# Minibinder mutants against a Sphingomonadales response regulatory domain-containing protein

Target sequence: MARSTAYDRPTVLVVEDEFIIALDLSETVKDLGYALEGPFPDKKRALASIRGGMPDCAILDIQTSDGEVYPLADELVEAGVPIIFHSGHVPPEEVRSRYPDAVACSKPCPPDQLIEVLQEAVARAHAE

Starting binder sequence: NKVLREFLSYGRYLSYYFNRLAKKFSARKIIELFKAWSAGNTDLDFDPDEITEEGNSPELISEAMSLLMAKSPKFQSLLRRLQ

Here is the predicted structure of the unmutated complex.
Amino acid sequence: MARSTAYDRPTVLVVEDEFIIALDLSETVKDLGYALEGPFPDKKRALASIRGGMPDCAILDIQTSDGEVYPLADELVEAGVPIIFHSGHVPPEEVRSRYPDAVACSKPCPPDQLIEVLQEAVARAHAE
Amino acid sequence: NKVLREFLSYGRYLSYYFNRLAKKFSARKIIELFKAWSAGNTDLDFDPDEITEEGNSPELISEAMSLLMAKSPKFQSLLRRLQ
């Protein structure tokens, strides 16, 4: 379900348990003119937040302080929300198989690459 | 030795992000945000502050870096594996 402010800025969910990275991602999202949902250090808080409305795009760490992100990622996929994984390693084959439309950016993800991926994901979300 | 390389690389990685954000956020603001975020506060003002000398004293910069290292889950995990 889309947010009630559909003509407002696209909303990007950020889940990252490393504070300084979470802040940097947040600044990148805001610098693009997008609204920020989060950042959240774990999937529990993120799951609670999306009950109030789905984001237009999500940046997810595969592993957070409360475990793997899959329960959250599954809900986002079911809602048609594009996912960007950012992790310290290439995603395992299981992740690529489970989320074939998700994009990955390895940490440290170059800012220009993250911006490209984010803009494409948001554009795709709005074209549907 | 592999763990040591990962530990040193991750330290440089955290410093990289800190230095990027220092152009927009004072050390005082980074500490404030980090403490609130760690406590689970959902009413955070993530807007950059005005950078001033009093918000960026050497003591505050040192405190910000120490806090980031001490509370970094991945950095602490690597440190424990070196023992």
């Amino acid at each position: 379900m889309a947010r009630s402010t559909a003509y407002d800025r696209p909303t990007v969910l950020v889940v990252e348990d490393e504070f300084i990275i979470a802040l940097d991602l947040s600044e990148t999202v805001k610098d693009l003119g997008y609204a920020l949902e989060g950042p959240f250090p774990d999937k529990k808080r993120a799951l609670a937040s999306i009950r109030g409305g789905m984001p237009d795009c999500a940046i997810l760490d595969i592993q957070t302080s409360d475990g793997e992100v899959y329960p959250l990622a599954d809900e986002l996929v079911e809602a048609g929300v594009p996912i960007i994984f950012h992790s310290g390693h290439v995603p395992p084959e299981e992740v690529r198989s489970r989320y074939p439309d998700a994009v990955a950016c390895s940490k440290p993800c170059p800012p220009d690459q993250l911006i490209e991926v984010l803009q494409e994901a948001v554009a795709r979300a709005h074209a549907e | 030795n592999k763990v040591l390389r990962e530990f040193l690389s991750y330290g440089r990685y955290l410093s990289y992000y800190f230095n990027r954000l220092a152009k927009k956020f004072s050390a005082r603001k980074i500490i404030e945000l980090f403490k609130a975020w760690s406590a689970g506060n959902t009413d955070l003002d993530f807007d950059p502050d005005e950078i001033t000398e009093e918000g960026n004293s050497p003591e505050l910069i040192s405190e910000a870096m120490s806090l980031l290292m001490a509370k970094s889950p991945k950095f602490q995990s690597l440190l424990r594996r070196l023992q």

All structures and binding changes described here were predicted by a computational model, and none was measured.

## Helix 1 and the target helix around Asp24

Per the model, L21M probably boosted affinity for the target. In binder helix 1, Leu21 lay against target Ile20, Leu23 and Asp24, and the longer, more flexible methionine also reached target Glu27. Binder Phe18 picked up target Ile20, while binder Leu33 lost target Leu23. Which shift mattered was unclear, but the mutant became the current lead.

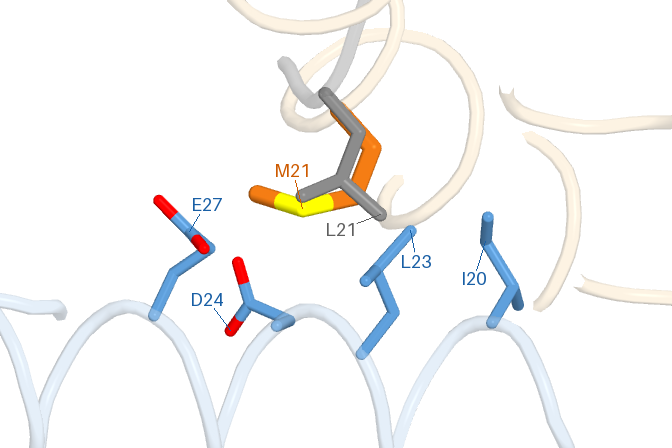
L21M, with the old side chain in gray, the new one in orange, and target Ile20, Leu23, Asp24 and Glu27 in blue. Throughout, dashed lines are the polar contacts of just the one model drawn; some don't hold up in repeat predictions, and the text doesn't count them.

Under Y13M and M21E together, predicted binding was severely impaired. Binder Tyr13, also in helix 1, had rested on target Ile21, Lys107 and Pro108, but the mutant could not be placed reliably on the target. A glutamate facing target Asp24 and Glu27 may have been repelled, although neither mutation was tested alone. Both were dropped.

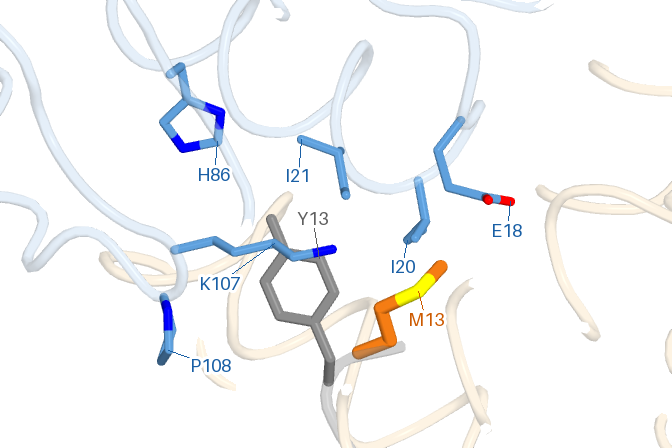
Y13M, overlaid on the earlier design's pose, with target Glu18, Ile20, Ile21, His86, Lys107 and Pro108.

For Y17I with M21D, the direction of predicted binding was steeply downward. Binder Tyr17 had covered target Ile20, Ile21, Asp24 and Pro108 and hydrogen-bonded to His86. Again no dependable binding pose emerged. An acid at binder position 21 was the common factor with the previous mutant, though losing the ring could also have contributed. The current lead stood.

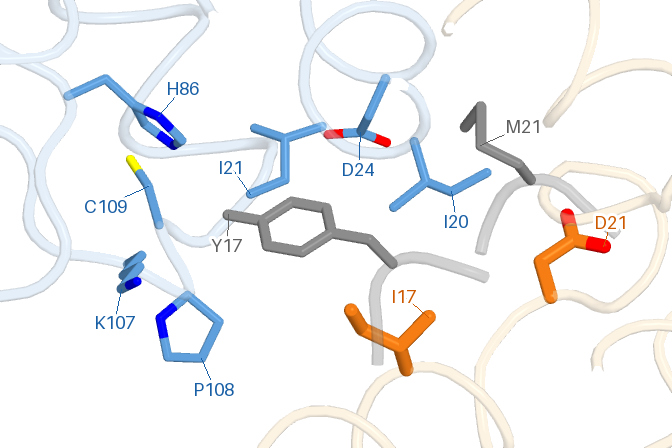
Y17I and M21D, overlaid on the earlier design's pose, with target Ile20, Ile21, Asp24, His86, Lys107, Pro108 and Cys109.

With R20P and K24R, the modelled complex seemed far more loosely bound. Binder Arg20 had formed a salt bridge with target Asp24 and leaned on Pro111, whereas proline made no lasting contact. Binder Arg24 kept the lysine's salt bridges to target Glu27 and Asp31. Proline was therefore the likelier cause, since it removes the charge and lacks the backbone NH that a helix needs. Neither mutation was kept.

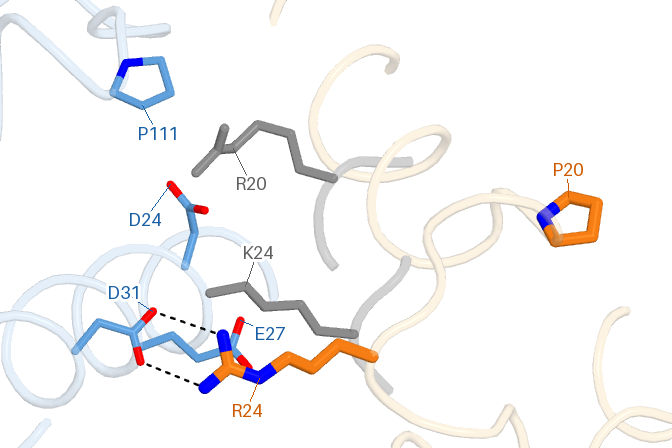
R20P and K24R beside target Asp24, Glu27, Asp31 and Pro111.

## Helices 2 and 3 and the loop between them

According to the model, L33Y with L68M probably did not alter affinity. Binder position 33, in helix 2, still touched target Phe19, and position 68, in helix 3, still touched target Ile20, so both replacements apparently supplied similar nonpolar surface. Among the shifts elsewhere, binder Thr42 met target Arg45 and binder Asp47 lost its salt bridge to target Lys30. The pair was not carried forward.

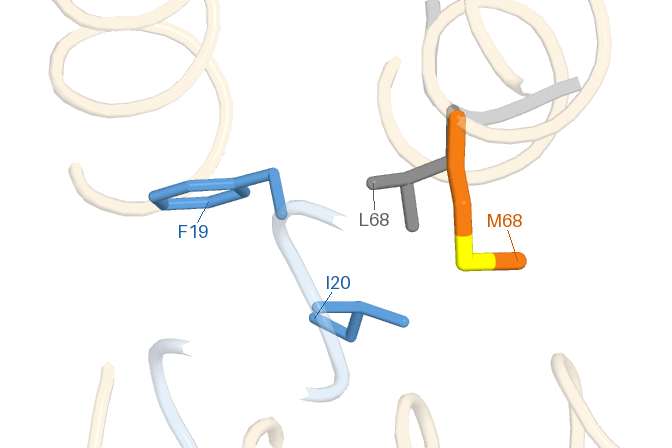
L68M beside target Phe19 and Ile20.

Binding under P48V was predicted to be preserved. Pro48, in a binder loop, had touched target Glu27, while valine found no consistent partner. The salt bridge from binder Asp47 to target Lys30 again disappeared, as binder Phe46 settled against that lysine and Leu33 regained target Leu23. These loop contacts appeared exchangeable, and the current lead kept its proline.

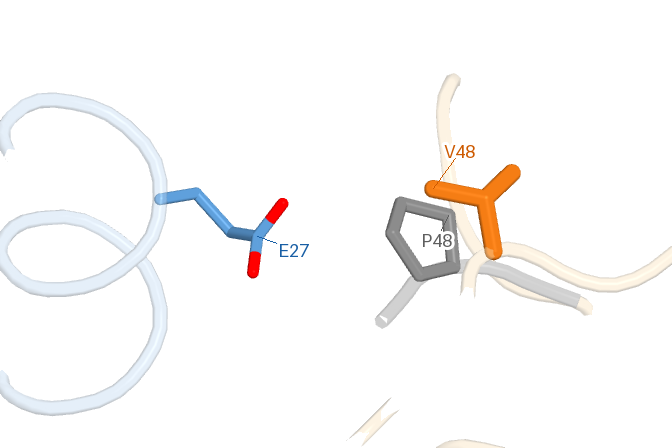
P48V beside target Glu27.

I30F moved predicted binding downward. Ile30, in binder helix 2, had only grazed target Phe19, whereas phenylalanine pressed against Phe19, Ile20 and Leu23. Binder Phe46 gained target Phe19, but binder Phe18 lost target Ile20 and binder Lys74 lost a salt bridge to target Asp61. The bulky ring may have made its contacts at its neighbours' expense, and it was not retained.

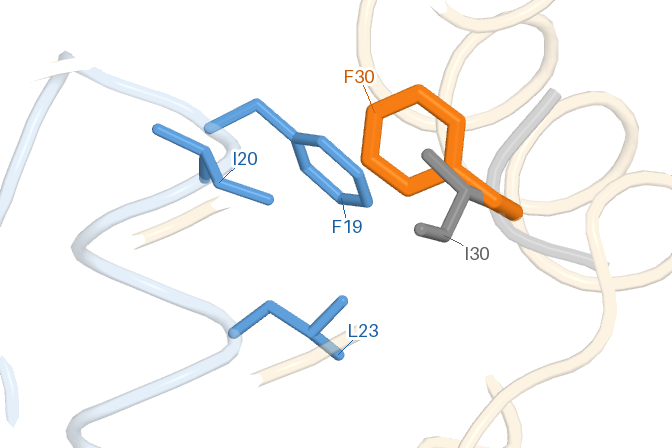
I30F beside target Phe19, Ile20 and Leu23.

## The target surface from Glu18 to Lys30

With Y17R and F46L, the computed complex seemed more tightly bound. Binder Arg17 gave up the tyrosine's contacts with target Ile21 and Pro108, kept Ile20 and the His86 hydrogen bond, and added a salt bridge to Asp24. In the binder loop, Phe46 had touched target Leu23 and Pro39 and made a backbone hydrogen bond to Lys30; leucine simply lay against Lys30. Binder Lys74 also gained a backbone hydrogen bond to target Glu18. A positive charge plausibly suited this acidic surface, but the two mutations' effects could not be separated. Both entered the current lead.

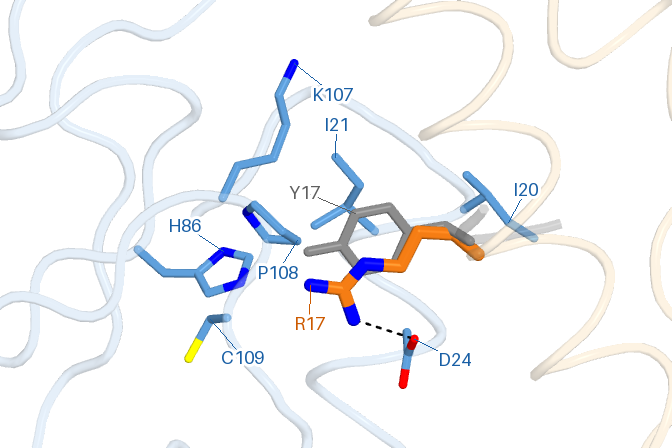
Y17R among target Ile20, Ile21, Asp24, His86, Lys107, Pro108 and Cys109.

Per the model, R20L with F34K probably lowered affinity. Binder Leu20 scarcely reached target Asp24, having lost the arginine's salt bridge and its contact with Pro111. In binder helix 2, Lys34 still lay on target Phe19, as phenylalanine had. The missing charge pair was a likely cause, though a lysine beside a nonpolar patch may have added to the cost. The current lead was unchanged.

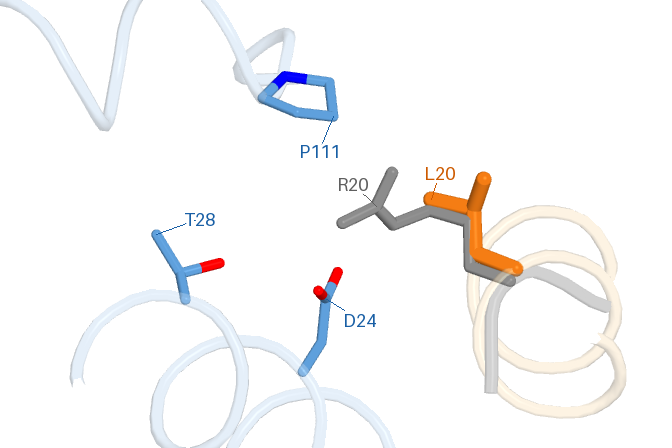
R20L beside target Asp24, Thr28 and Pro111.

Under S72Y, computed binding was greatly impaired. Ser72, in a binder loop, had hydrogen-bonded to target Glu18. Tyrosine instead lay across Glu18 and Ile20 and bonded to the backbone of target Ile20. Binder helix 1 gained contacts with target Thr28, Cys109 and Pro111, but target Glu18 lost its packing with binder Tyr10 and its bond to the Lys74 backbone. The large ring probably disrupted a polar arrangement that fitted a small hydroxyl side chain, and serine stayed.

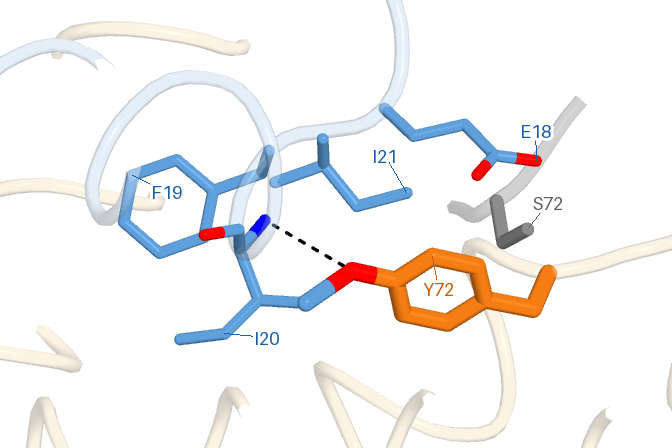
S72Y beside target Glu18, Phe19, Ile20 and Ile21.

For R17K, predicted binding moved in neither direction. The binder's lysine kept the contact with target Ile20 and the salt bridge to Asp24 but lost the hydrogen bond to His86. Nearby, binder Leu14 and Ile30 gained packing while Tyr10 and Arg20 lost some. Either long, positive side chain seemed adequate here, and the current lead retained arginine.

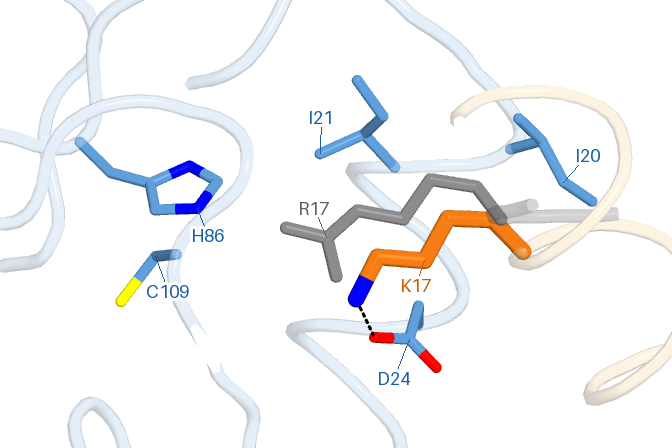
R17K among target Ile20, Ile21, Asp24, His86 and Cys109.

With F34T, the modelled complex seemed more tightly bound. Binder Phe34 had rested on target Phe19, which the smaller threonine hardly reached. Elsewhere, binder Trp37 gained a hydrogen bond to the backbone of target Asp17, the binder Gly40 backbone bonded to target Arg45, and binder Lys24 settled onto target Glu27, although binder Leu33 and Thr42 lost packing. Removing bulk may have let helix 2 and the following loop sit more favorably. This mutant became the current lead.

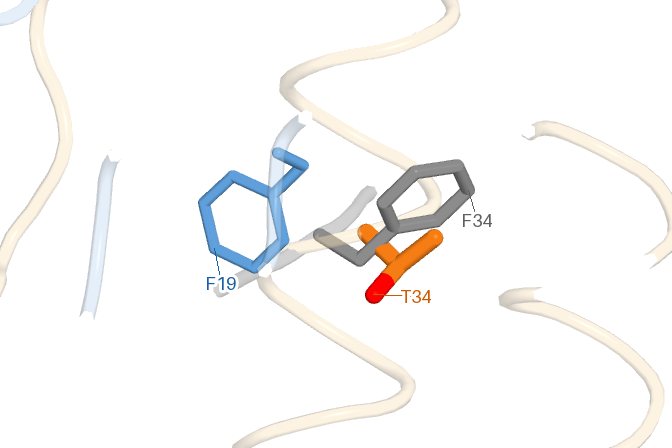
F34T beside target Phe19.

## Along helix 1 and its neighbouring residues

The model indicated that R20N probably lowered affinity. The short, neutral asparagine only brushed target Asp24, losing the salt bridge and the Pro111 contact. Binder Tyr13 also left target Lys107, and binder Trp37 lost its bond to target Asp17. This single mutation supported what the proline and leucine mutants had suggested: binder position 20 seemed to need reach and positive charge. Arginine was kept.

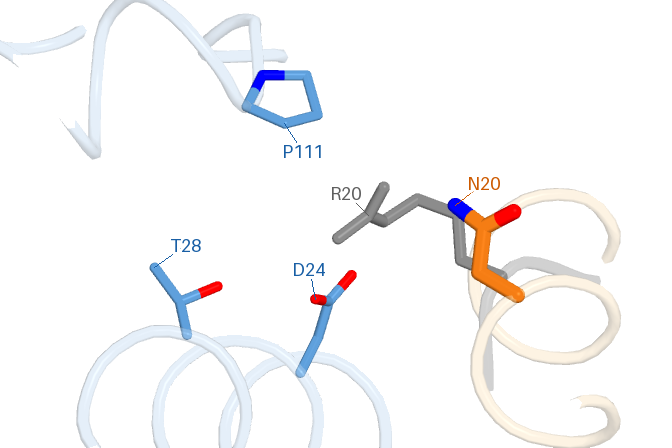
R20N beside target Asp24, Thr28 and Pro111.

Binding under Y10H was preserved in the prediction. Histidine at this binder helix 1 position hydrogen-bonded to target Glu18 just as tyrosine had, and no other contacts changed. Either polar ring could apparently serve the target's carboxylate. The current lead kept Tyr10.

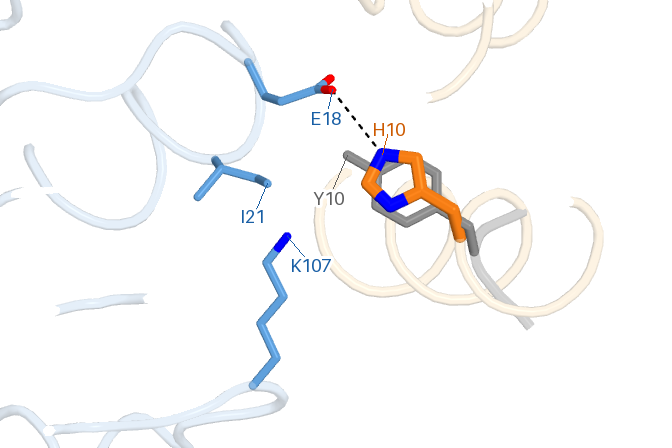
Y10H beside target Glu18, Ile21 and Lys107.

For F25G, the direction of predicted binding was downward. Phe25, in the loop after binder helix 1, had covered target Leu23 and Glu27, and glycine had no side chain to replace it. Binder Lys24 lost its salt bridge to target Glu27, and binder Trp37 lost its bond to target Asp17 and its contact with Phe40. New hydrogen bonds to the target backbone at Pro39 and Cys109 evidently did not compensate, and the mutation was dropped.

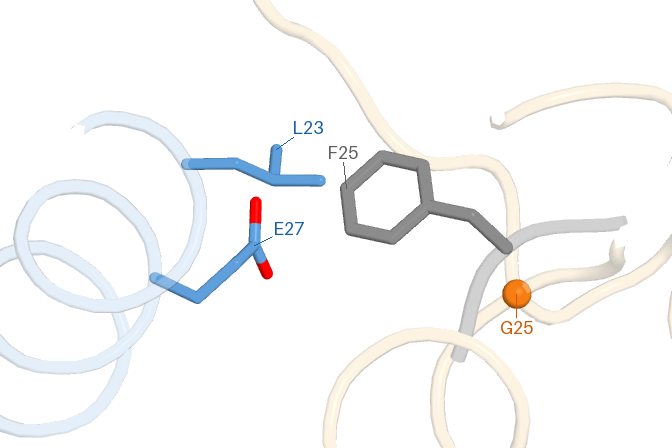
F25G beside target Leu23 and Glu27.

With Y13L and R17Y, the predicted complex seemed more tightly bound. Binder Leu13 touched target Lys107 and Pro108, where tyrosine had touched Ile21 and Lys107. The restored binder Tyr17 gave up the salt bridge to target Asp24 but covered Ile20, Ile21, Asp24 and Pro108 and kept the His86 hydrogen bond. Binder Tyr16 also reached target Pro108.

Both mutations entered the current lead. Nonpolar packing around target Pro108 may have outweighed the lost charge pair. However, each exchange between tyrosine and arginine at binder position 17 came with a second mutation, so neither residue was shown to be better on its own.

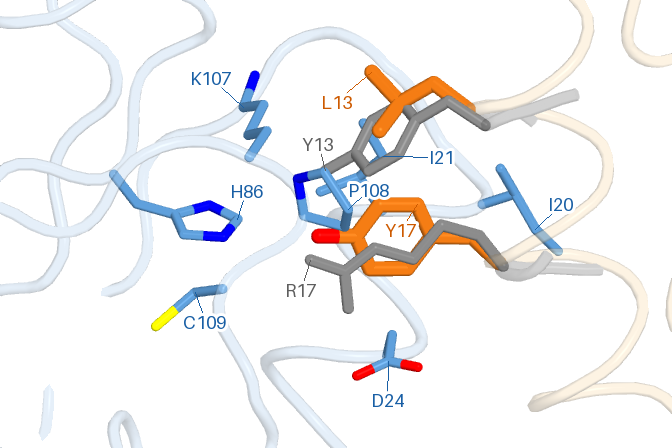
Y13L and R17Y among target Ile20, Ile21, Asp24, His86, Lys107, Pro108 and Cys109.

Per the model, I30V probably left affinity unaltered. Isoleucine and valine both made only glancing contact with target Ile20. Taken with I30F, this suggested that binder position 30 tolerated a little trimming more readily than added bulk. Isoleucine remained.

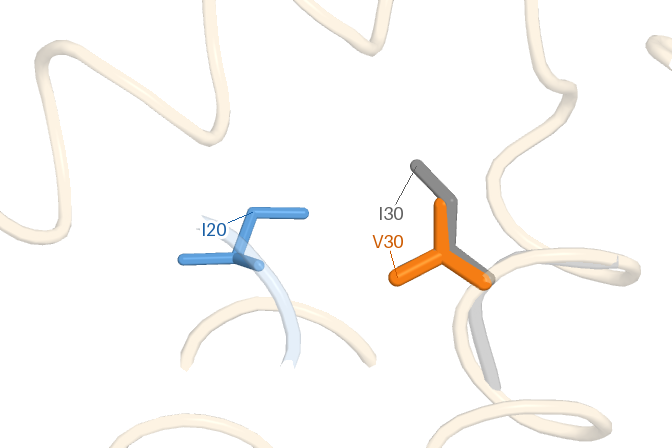
I30V beside target Ile20.

Under M21T, modelled binding was preserved. Threonine kept the contacts with target Ile20, Leu23 and Asp24 but fell short of Glu27. Reaching Glu27 thus seemed unnecessary in this background, leaving methionine's earlier advantage over leucine unexplained by the contacts. The current lead kept Met21.

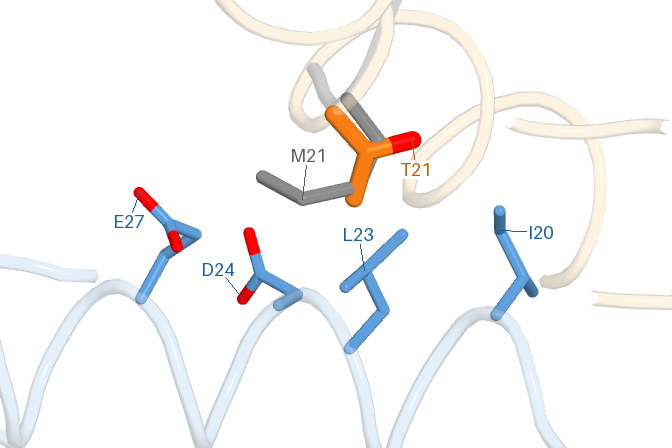
M21T beside target Ile20, Leu23, Asp24 and Glu27.

Y17W with F25Y sent predicted binding downward. Binder Trp17 kept the tyrosine's packing, added target Lys107, and hydrogen-bonded to Asp24 in place of His86. Binder Tyr25 kept the phenylalanine's contacts and added a hydrogen bond to target Glu27. Meanwhile, binder Leu13, Arg20 and Met21 lost their contacts with target Lys107, Pro111 and Glu27, respectively. The larger side chains may have displaced their neighbours, though neither could be singled out. Both were dropped.

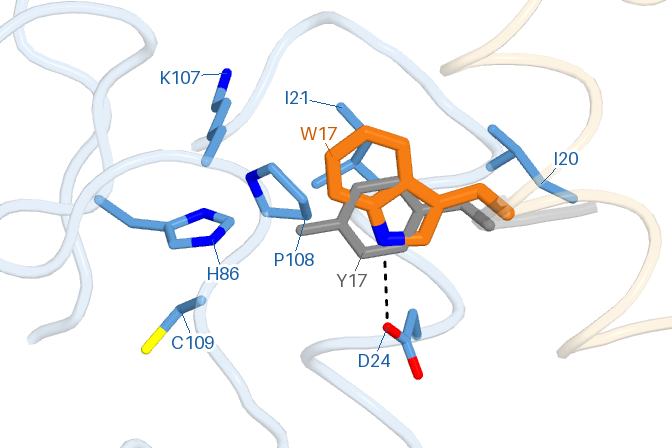
Y17W among target Ile20, Ile21, Asp24, His86, Lys107, Pro108 and Cys109.

## The whole interface

The best design was the lead established by Y13L and R17Y. It differed from the start by Y13L, L21M, F34T and F46L, ranked far above it in predicted binding, and had a confidently modelled interface.

Final binder sequence: NKVLREFLSYGRLLSYYFNRMAKKFSARKIIELTKAWSAGNTDLDLDPDEITEEGNSPELISEAMSLLMAKSPKFQSLLRRLQ

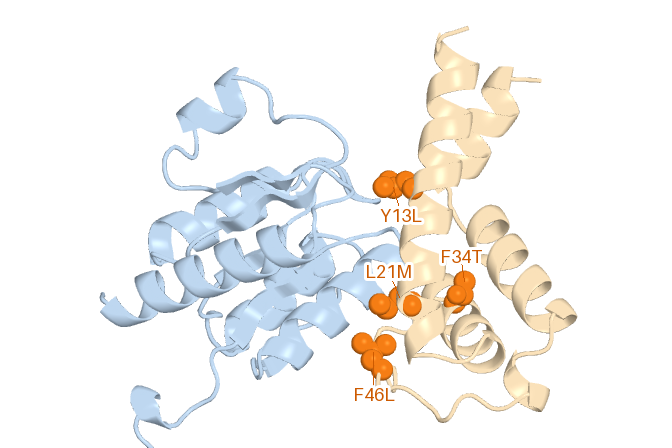
The whole final complex, with the target in pale blue, the binder in pale orange, and side chains that differ from the start as orange spheres.

The predictions favored a binder helix 1 that covered the target's nonpolar Ile20, Ile21, Leu23 and Pro108 while pairing with the acids beside them. On the binder, this meant Arg20 for target Asp24, a positive residue at position 24 for target Glu27 and Asp31, an uncharged methionine or threonine at 21, and phenylalanine at 25. Tyr17 with Leu13 was the best-ranked pairing, although arginine or lysine also served at 17.

Around that helix, the favored design laid binder Leu33 and Trp37 on target Phe19, with the tryptophan extending to target Asp17 and Pro39 through Pro41, and binder Leu68 on target Ile20. It had modest side chains at binder positions 30 and 34, leucine at 46, and hydrogen-bond donors for target Glu18 at binder positions 10 and 72.

The predictions disfavored removing the charge at binder position 20, stripping the side chain from 25, and placing large rings at 30 or 72, even when those rings added contacts. Acids at 21, proline at 20, and Trp17 combined with Tyr25 also looked best avoided, though that evidence came only from double mutants.